Designing a minibinder against urease accessory protein UreE

The surface that the binder covers on UreE, a urease accessory protein from Gammaproteobacteria, is made of a helical stretch, the strands beside it and several surrounding loops. It mixes small and hydrophobic side chains with histidines and aspartates. The binder has 94 residues and meets this surface with its third and fifth helices. All structures and effects on binding described here are computed predictions, not measurements.

The target sequence, which may be one domain of the protein: MLILDRILGQASDPALADRLHDLSHNGQVEILNLSGSDIQRHRLRLVSDRGTDCAIRLERHQTLRNGSVLMLESKRAIVVQMQDQHYLGLKPRDASAALELGYFAGNMHWAVRFDHDTLQIPLNGPEADYLERLAPMFADGRVSRV

The starting binder: SEELVREAAEAGKSREAAEELAERYVKAGRAEEIADAVYELWRERRDAGDRSAESKAELSRLVEAIRRAGERHGALGSNPIRFFFINFQNYLNQ

In silico complex, binder last:
């Protein structure tokens, strides 16, 4: 088990990018794939794309994001990659429905995005769970899928 | 190669040219070469202090074109290509 207890910087930082670029051409950049829910955690355990058992133990002020560098040695680096974020797109019927949907999503602590007249909900679990919570608004026509 | 870096710089000025260049290299199994050329172009502009919206748009066209070609041809799995996209996350538009 490898303990990773600090963020050294971001992969694109001028101080790090060229070293990581070179390591990648030698197959020496290990990648930790994290979901949106994983990125908010400060302690988690997962396996890298090379099979390394990693224990992340960050202090509460540190925030993981895509490209966070957790290890950088002469022949090895470990870098975070965020998985593609899937969204559930919703179209409210009218302004009243839009306010209700926005308030509901806020109460659920969903990190929503707005795209013209739609609300995009990031999926951190099965789509069916989100659809179940939204079922009353679908049933009475306040909201439809896009 | 320096010639490919210059070709990429010119191709980045239009979406169509960027797509054609990326397709040509990725289809030929040379995805790492075109990614390296885009990396070198980015490094040159970074070192020159070029933070213009135009430069970002040009790099974005190249990065997106490589991603789409890599998806079409199954060429996204190597360590250099995976790191390339981590490094250029902010240049992807979706």
């Amino acid at each position: 088990m490898l303990i990773l207890d600090r963020i050294l910087g971001q992969a694109s930082d001028p101080a790090l990018a060229d070293r990581l670029h070179d390591l990648s051409h030698n197959g020496q950049v290990e990648i930790l794939n994290l979901s949106g829910s994983d990125i908010q955690r400060h302690r988690l355990r997962l396996v890298s794309d090379r099979g390394t058992d990693c224990a992340i133990r960050l202090e509460r002020h540190q925030t993981l994001r895509n490209g966070s560098v957790l290890m950088l040695e002469s022949k090895r680096a470990i870098v975070v990659q965020m998985q593609d974020q899937h969204y559930l797109g919703l179209k409210p019927r009218d302004a009243s429905a839009a306010l209700e949907l926005g308030y509901f999503a806020g109460n659920m602590h969903w990190a929503v995005r707005f795209d013209h007249d739609t609300l995009q909900i990031p999926l951190n679990g099965p789509e069916a769970d989100y659809l179940e919570r939204l079922a009353p608004m679908f049933a009475d026509g306040r909201v439809s899928r896009v | 190669s320096e010639e490919l870096v210059r070709e990429a710089a010119e191709a980045g000025k239009s979406r169509e040219a960027a797509e054609e260049l990326a397709e040509r290299y990725v289809k030929a199994g040379r995805a790492e070469e075109i990614a390296d050329a885009v990396y070198e172009l980015w490094r040159e502009r970074r070192d020159a202090g070029d933070r213009s919206a135009e430069s970002k748009a040009e790099l974005s066209r190249l990065v997106e074109a490589i991603r789409r070609a890599g998806e079409r041809h199954g060429a996204l799995g190597s360590n250099p290509i995976r790191f390339f996209f981590i490094n250029f996350q902010n240049y992807l538009n979706q």

At the start, binder helix 3 runs along target P14, A17, D18, H21 and H25. Helix 5 reaches from the target's helical stretch across V29, I31, V79 and Q81 on the strands. Each candidate makes one or two replacements in the baseline, the best design so far, and is compared with it. Replacements always refer to binder residues.

1. D36L with N79D makes computed binding go down sharply. In the baseline, D36 on helix 3 hydrogen-bonds to target H25, while N79 on helix 5 lies against target S24, G27 and V29 and bonds to the backbone of Q28 and V29. Leucine has no hydrogen-bonding side chain, and aspartate lacks the amide donor of asparagine. Either loss could matter, but the candidate has no reliable placement on the target to inspect.

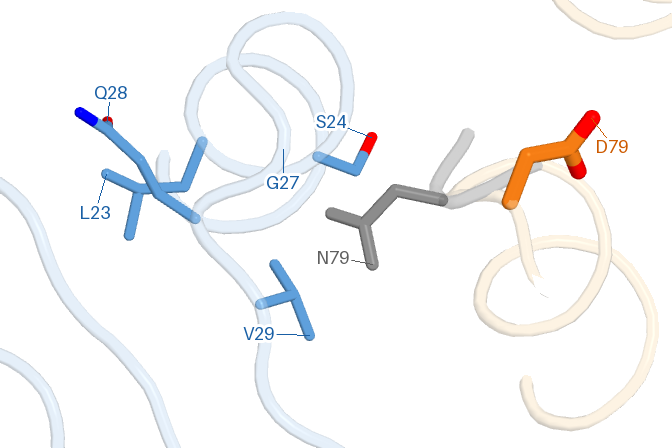
N79D, with the candidate overlaid on the earlier pose near target S24, G27, Q28 and V29; in close-ups the old side chain is gray, the new one orange and target residues blue. The close-ups each come from a single predicted structure, whose polar contacts are dashed; some don't hold up in repeat predictions, and the text doesn't count them.

2. With R82Y and I86N, the modelled interaction gets much weaker. Both positions lie on helix 5: R82 rests on target I31 and forms a salt bridge with D49, and I86 sits against target I31, V79 and Q81. The pair removes a positive charge and puts a polar amide over a largely hydrophobic patch. The model cannot settle on a binding arrangement, and the two effects cannot be separated here.

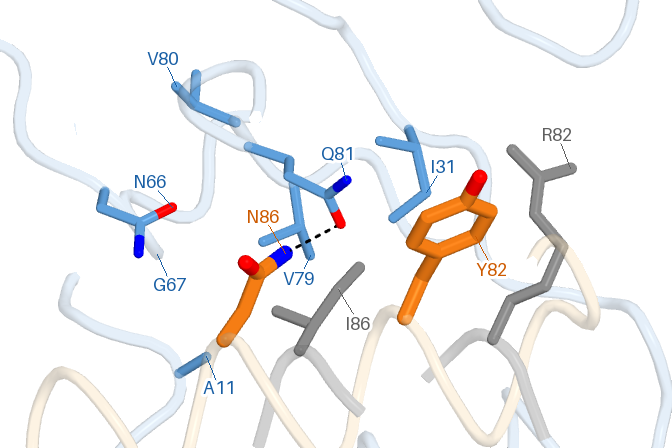
I86N and R82Y, shown with target I31, N66, V79 and Q81.

3. R82Y alone is predicted to be very harmful. Again no dependable complex emerges, so this replacement is enough to do the damage. A rigid, neutral ring probably suits the space between target I31 and D49 poorly, whereas arginine offers a flexible carbon chain to the first and a charged tip to the second.

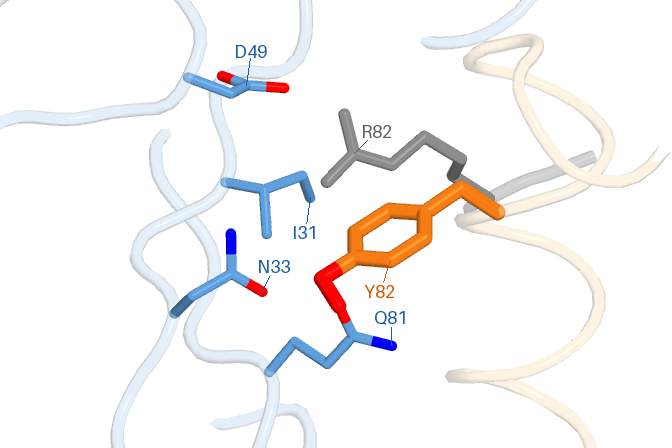
R82Y, shown with target I31, N33, D49 and Q81.

4. E32L with R43N comes out far behind in the prediction. On helix 3, L32 rests against target H25, which E32 only grazes, but N43 gives up the arginine's packing and salt bridge with target D18. Binder W42 and R46 also lose their packing on target A17 and P14, and Y39 loses a backbone bond to D18. Although I86 gains a bond to target N66, the pattern suggests that helix 3 has loosened.

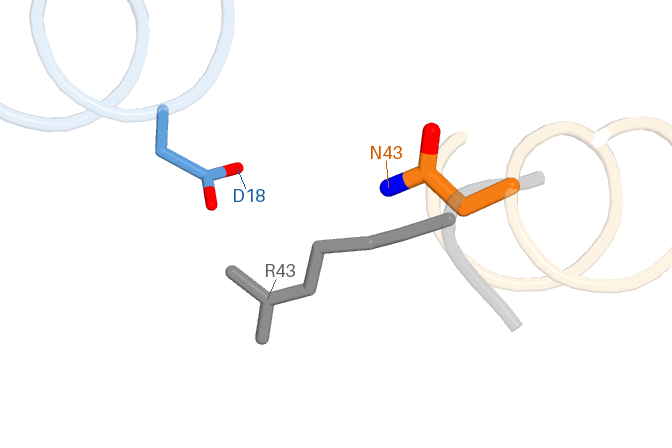
R43N, shown with target D18.

5. Y39F is predicted to be helpful. The tyrosine on helix 3 lies on target H21 and hydrogen-bonds to D18 and to the backbone of A17 and D18. Phenylalanine gives up those bonds, keeps H21 and adds packing on A17. The ring seems to be the useful part, perhaps because the hydroxyl's bonds do little more than repay the cost of leaving water. This candidate becomes the baseline.

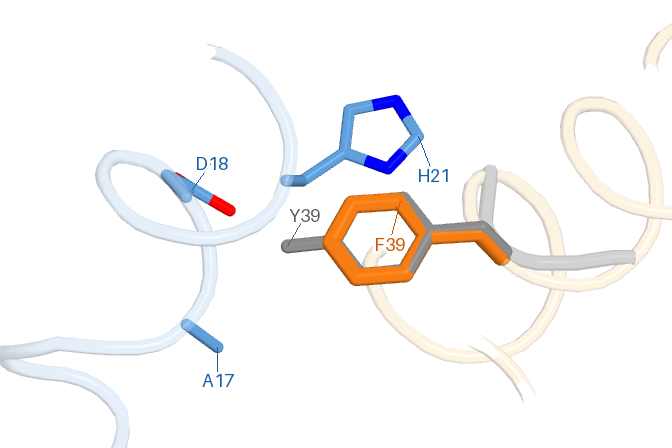
Y39F, shown with target A17, D18 and H21.

6. Computed binding goes down steeply with I86T. Isoleucine fits against target I31, V79 and Q81, while the smaller, more polar threonine only brushes them and their neighbors. Binder R82 also loses its packing on I31. The likely cause is an underfilled hydrophobic patch beneath helix 5.

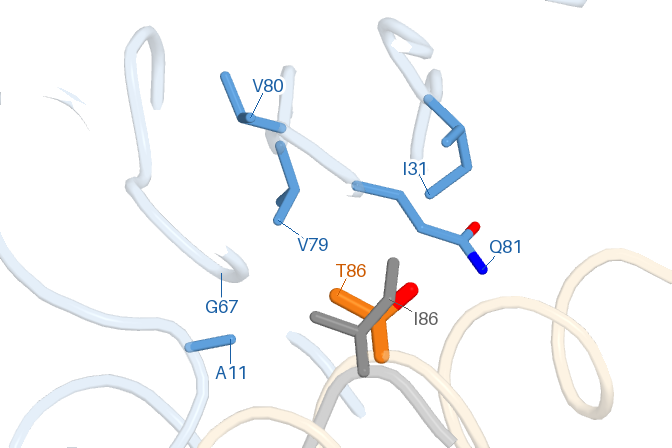
I86T, shown with target A11, I31, G67, V79, V80 and Q81.

7. F83D together with N87S leaves the modelled interaction far weaker. On helix 5, F83 lies against target L20, H21 and S24, and N87 against target S12. Burying a carboxylate where an aromatic ring sits should be costly, and serine shortens the reach toward S12. With no trustworthy bound structure and two changes at once, the blame cannot be assigned.

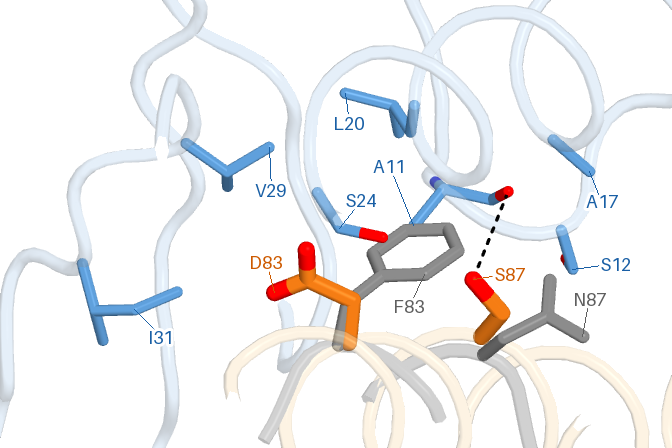
F83D and N87S, shown with target A11, S12, L20 and S24.

8. D36S with R82Q comes out behind in the prediction. S36 is only in glancing contact with target H21 and H25, and the hydrogen bond to H25 is gone. Q82 neither packs properly on target I31 nor forms the salt bridge with D49, and binder I86 slips off I31 too. Both helices lose contacts, so either replacement may contribute.

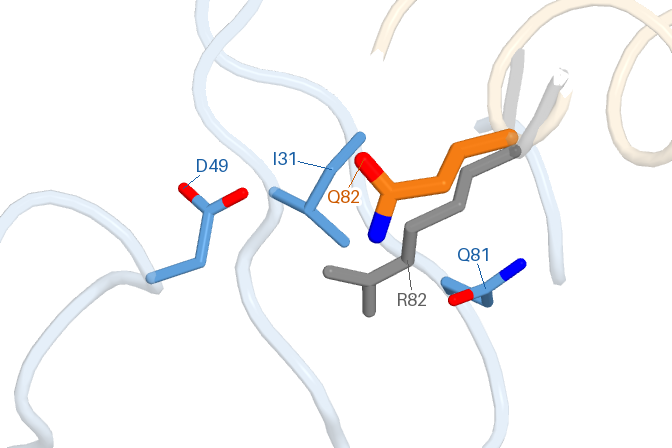
R82Q, with the earlier binder overlaid on the new pose near target I31, D49 and Q81.

9. The pair F39L and R46A is predicted to be strongly harmful. L39 scarcely reaches target H21, where the ring covers both A17 and H21, and A46 no longer touches target P14. Binder W42, F83 and N87 lose packing on target A17, H21 and S12 respectively, although Q89 gains a bond to the backbone of target M82. Shrinking two side chains on helix 3 appears to unsettle helix 5 as well.

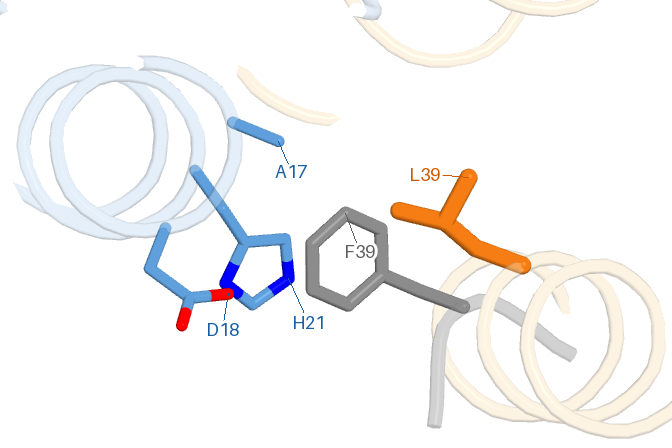
F39L, shown with target A17, D18 and H21.

10. With E10R and N87F, computed binding goes up. Where N87 touches only target S12, F87 spreads over A11, S12 and A17, small residues that leave room for a ring. Binder Y91 also settles onto S12, while Q89 loses its hydrogen bond to target N66. Position 10, on helix 1, has no lasting target contact before or after, so N87F is the likelier cause, though it is not tested alone. Both replacements enter the baseline.

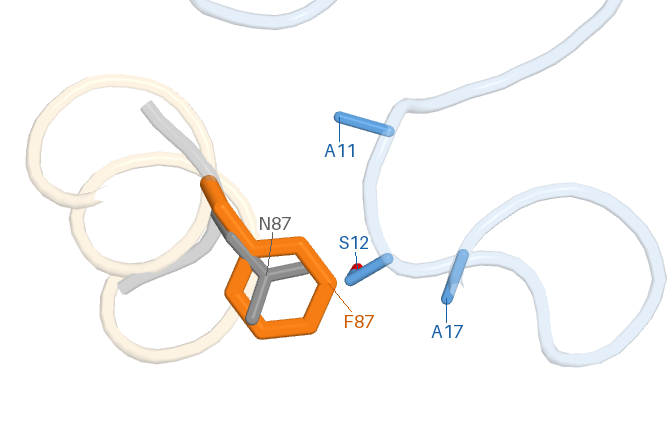
N87F, shown with target A11, S12 and A17.

11. The modelled interaction gets weaker with F39Y and I86T. Y39 recovers its hydrogen bonds around target A17 and D18. T86 packs on and bonds to target Q81, but loses isoleucine's packing on I31 and V79 and its backbone bond to N66. Binder R82 leaves I31 too, despite new contacts elsewhere on helix 5. Given candidate 6, threonine is the main suspect: a polar bond seems a poor exchange for hydrophobic packing here.

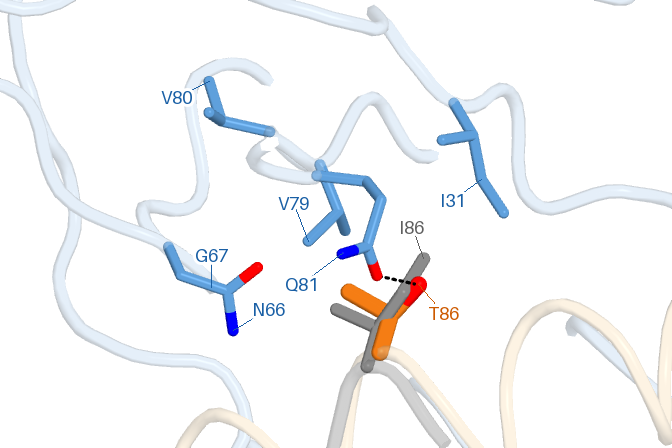
I86T, shown with target I31, N66, V79 and Q81.

12. F87Y comes out far behind in the prediction. Tyrosine touches the same target residues as phenylalanine, A11, S12 and A17, and the one contact lost is between binder I86 and target V79. That hardly explains so large a drop. The added hydroxyl may be crowded or poorly solvated, nudging helix 5 out of position.

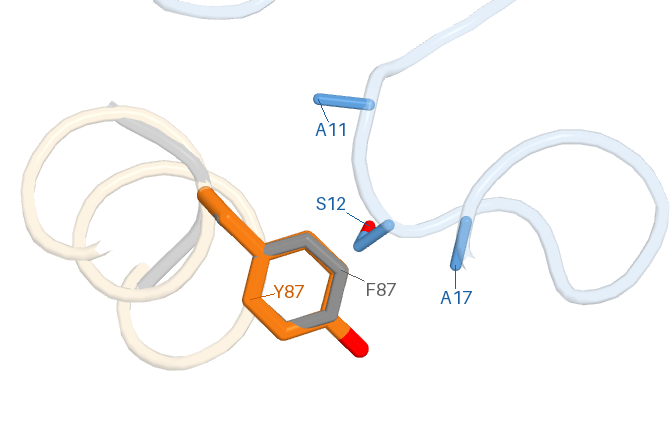
F87Y, shown with target A11, S12 and A17.

13. F39Y alone leaves computed binding about the same. Tyrosine again trades packing on target A17 for hydrogen bonds around A17 and D18, and binder F83 gains contact with target V79. The advantage of phenylalanine in candidate 5 thus seems to depend on the rest of the design. This result also points to I86T as the cause of the drop in candidate 11. The baseline keeps F39.

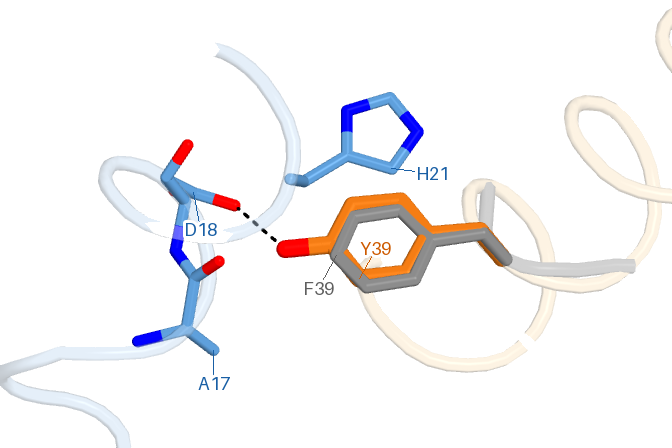
F39Y, shown with target A17, D18 and H21.

14. F39Y combined with P80Q is predicted to be harmless. Y39 makes its familiar bonds. On helix 5, proline touches target S24 and H25, whereas Q80 packs on and hydrogen-bonds to H25. Binder N79 loses S24, and F83 shifts from target H21 toward V29 and V79. The gains and losses apparently cancel, and the baseline stands.

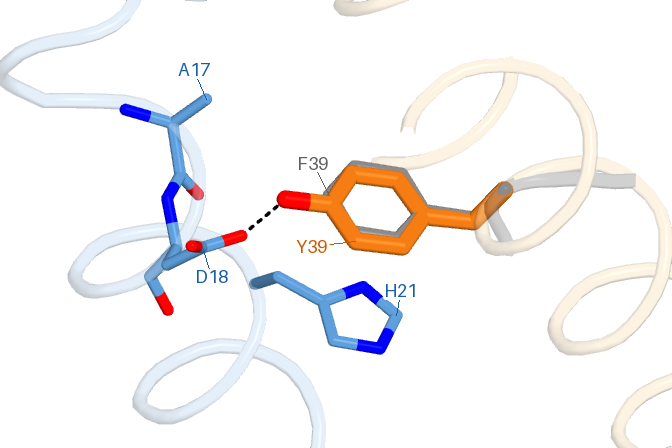
F39Y, shown with target A17, D18 and H21.

15. F39A with Q94N sends computed binding down a long way. Alanine makes no consistent target contact, leaving A17 and H21 without the ring that covers them. At the binder's C-terminus, N94 bonds to target R65 where Q94 bonds to S12. Since that is one hydrogen bond for another, the missing ring is the more plausible cause, though it is not isolated.

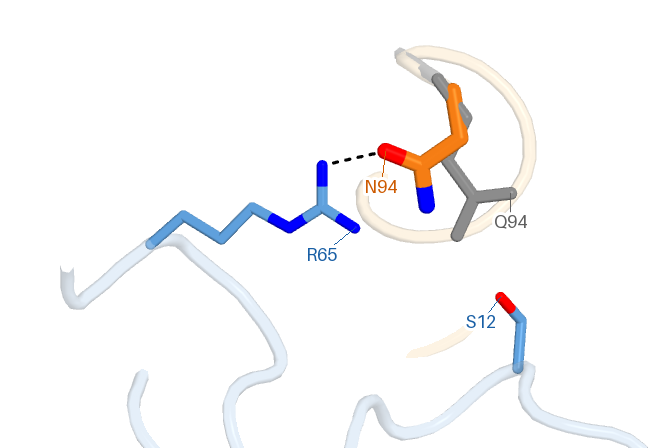
Q94N, shown with target S12 and R65.

16. P80Q by itself comes out roughly level in the prediction. Glutamine keeps the packing on target H25, this time without a hydrogen bond, while both it and binder N79 lose contact with target S24. Those contacts with S24 appear dispensable. With nothing gained, the baseline retains proline.

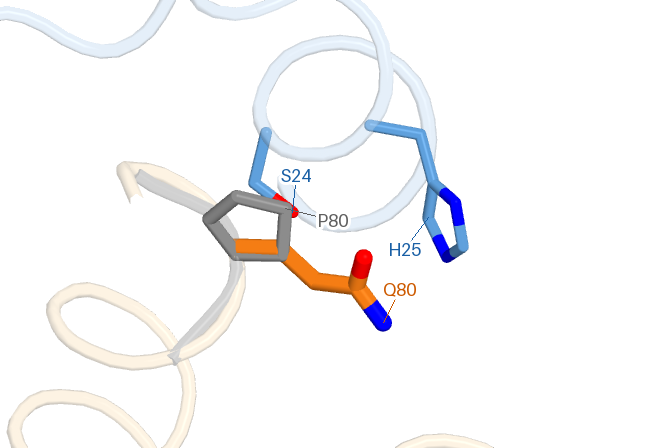
P80Q, with the earlier binder overlaid on the new pose near target S24 and H25.

17. With R43Y and N90M, the modelled interaction gets much weaker. Y43 bonds to target D18 and H21 but cannot form a salt bridge. On helix 5, N90 hydrogen-bonds to target Q10 and S12 and to the backbone of S12 and N66; methionine fills that space without making these bonds. Binder W42 and Y91 lose packing, and I86 loses its bond to target N66. Either the lost charge or the dismantled polar network could account for the drop.

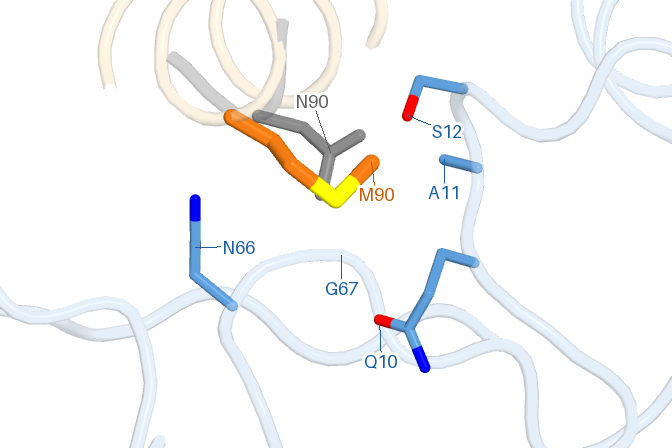
N90M, with the earlier binder overlaid on the new pose near target Q10, S12, N66 and G67.

18. I86L is predicted to be harmful. Leucine keeps target V79 and Q81 but loses I31 and the backbone bond to N66. Binder F83 also loses target A11, and N90 its bond to target Q10. Leucine and isoleucine match in size and are both hydrophobic, so the position of the branch probably decides the fit.

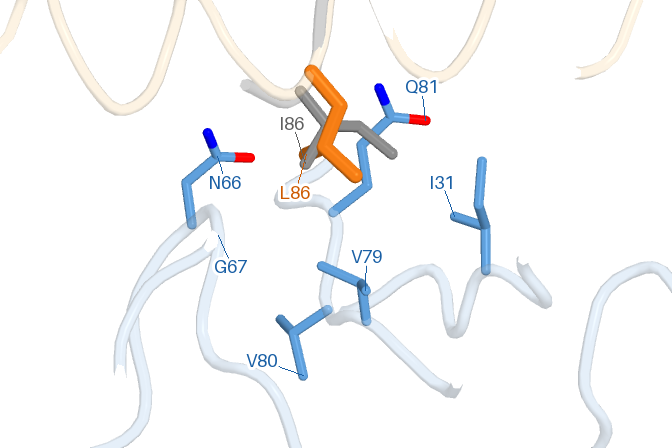
I86L, shown with target I31, N66, V79 and Q81.

19. Computed binding is essentially unchanged by R82K with F88A. Lysine keeps the packing on target I31 but not the salt bridge with D49, and binder F83 and F87 both lose target A11. Position 88 on helix 5 makes no persistent target contact in either form. The salt bridge therefore seems optional when a long, positive side chain still lies on I31. Neither replacement is carried forward.

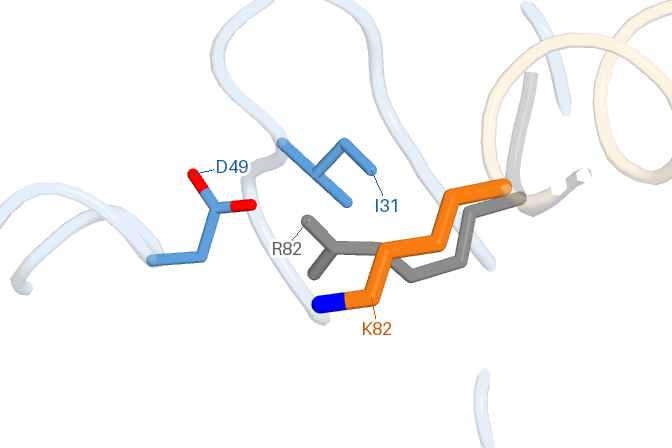
R82K, shown with target I31 and D49.

The best design overall is candidate 10, which carries E10R, Y39F and N87F. It comes out far ahead of the starting binder in the prediction, and its interface is modelled with confidence.

Its sequence: SEELVREAARAGKSREAAEELAERYVKAGRAEEIADAVFELWRERRDAGDRSAESKAELSRLVEAIRRAGERHGALGSNPIRFFFIFFQNYLNQ

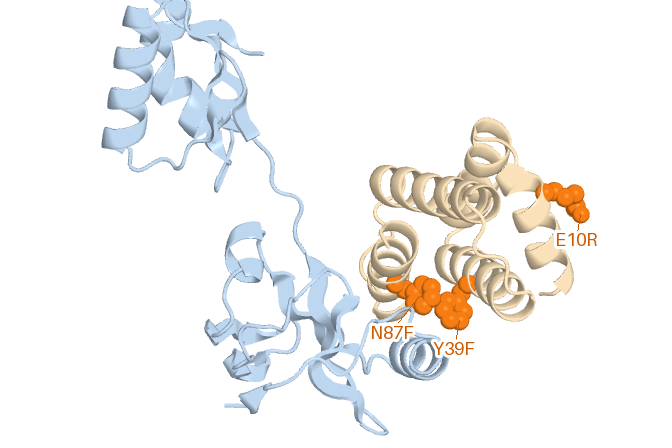
The whole final complex, with the target pale blue, the binder pale orange and the side chains that differ from the start as orange spheres.

On helix 5, the predictions favor isoleucine at 86 against target I31, V79 and Q81, flanked by phenylalanine at 87 over target A11, S12 and A17 and by a long, positive side chain at 82 along target I31 near D49. On helix 3 they favor an aromatic ring at 39 against target H21, with phenylalanine doing at least as well as tyrosine. Position 80 accepts proline or glutamine, and 88 appears tolerant.

Evidence from paired replacements is less certain, but it supports keeping F83 on target L20, H21 and S24, and R43 and R46 near target D18. The same holds for the hydrogen-bonding residues: D36 at the target's histidines, N79 at the backbone of target Q28 and V29, and N90 between the target loops carrying S12 and N66. The predictions argue against tyrosine at 82 or 87, threonine or leucine at 86 and, more tentatively, a smaller nonaromatic side chain at 39 or a negative charge at 83.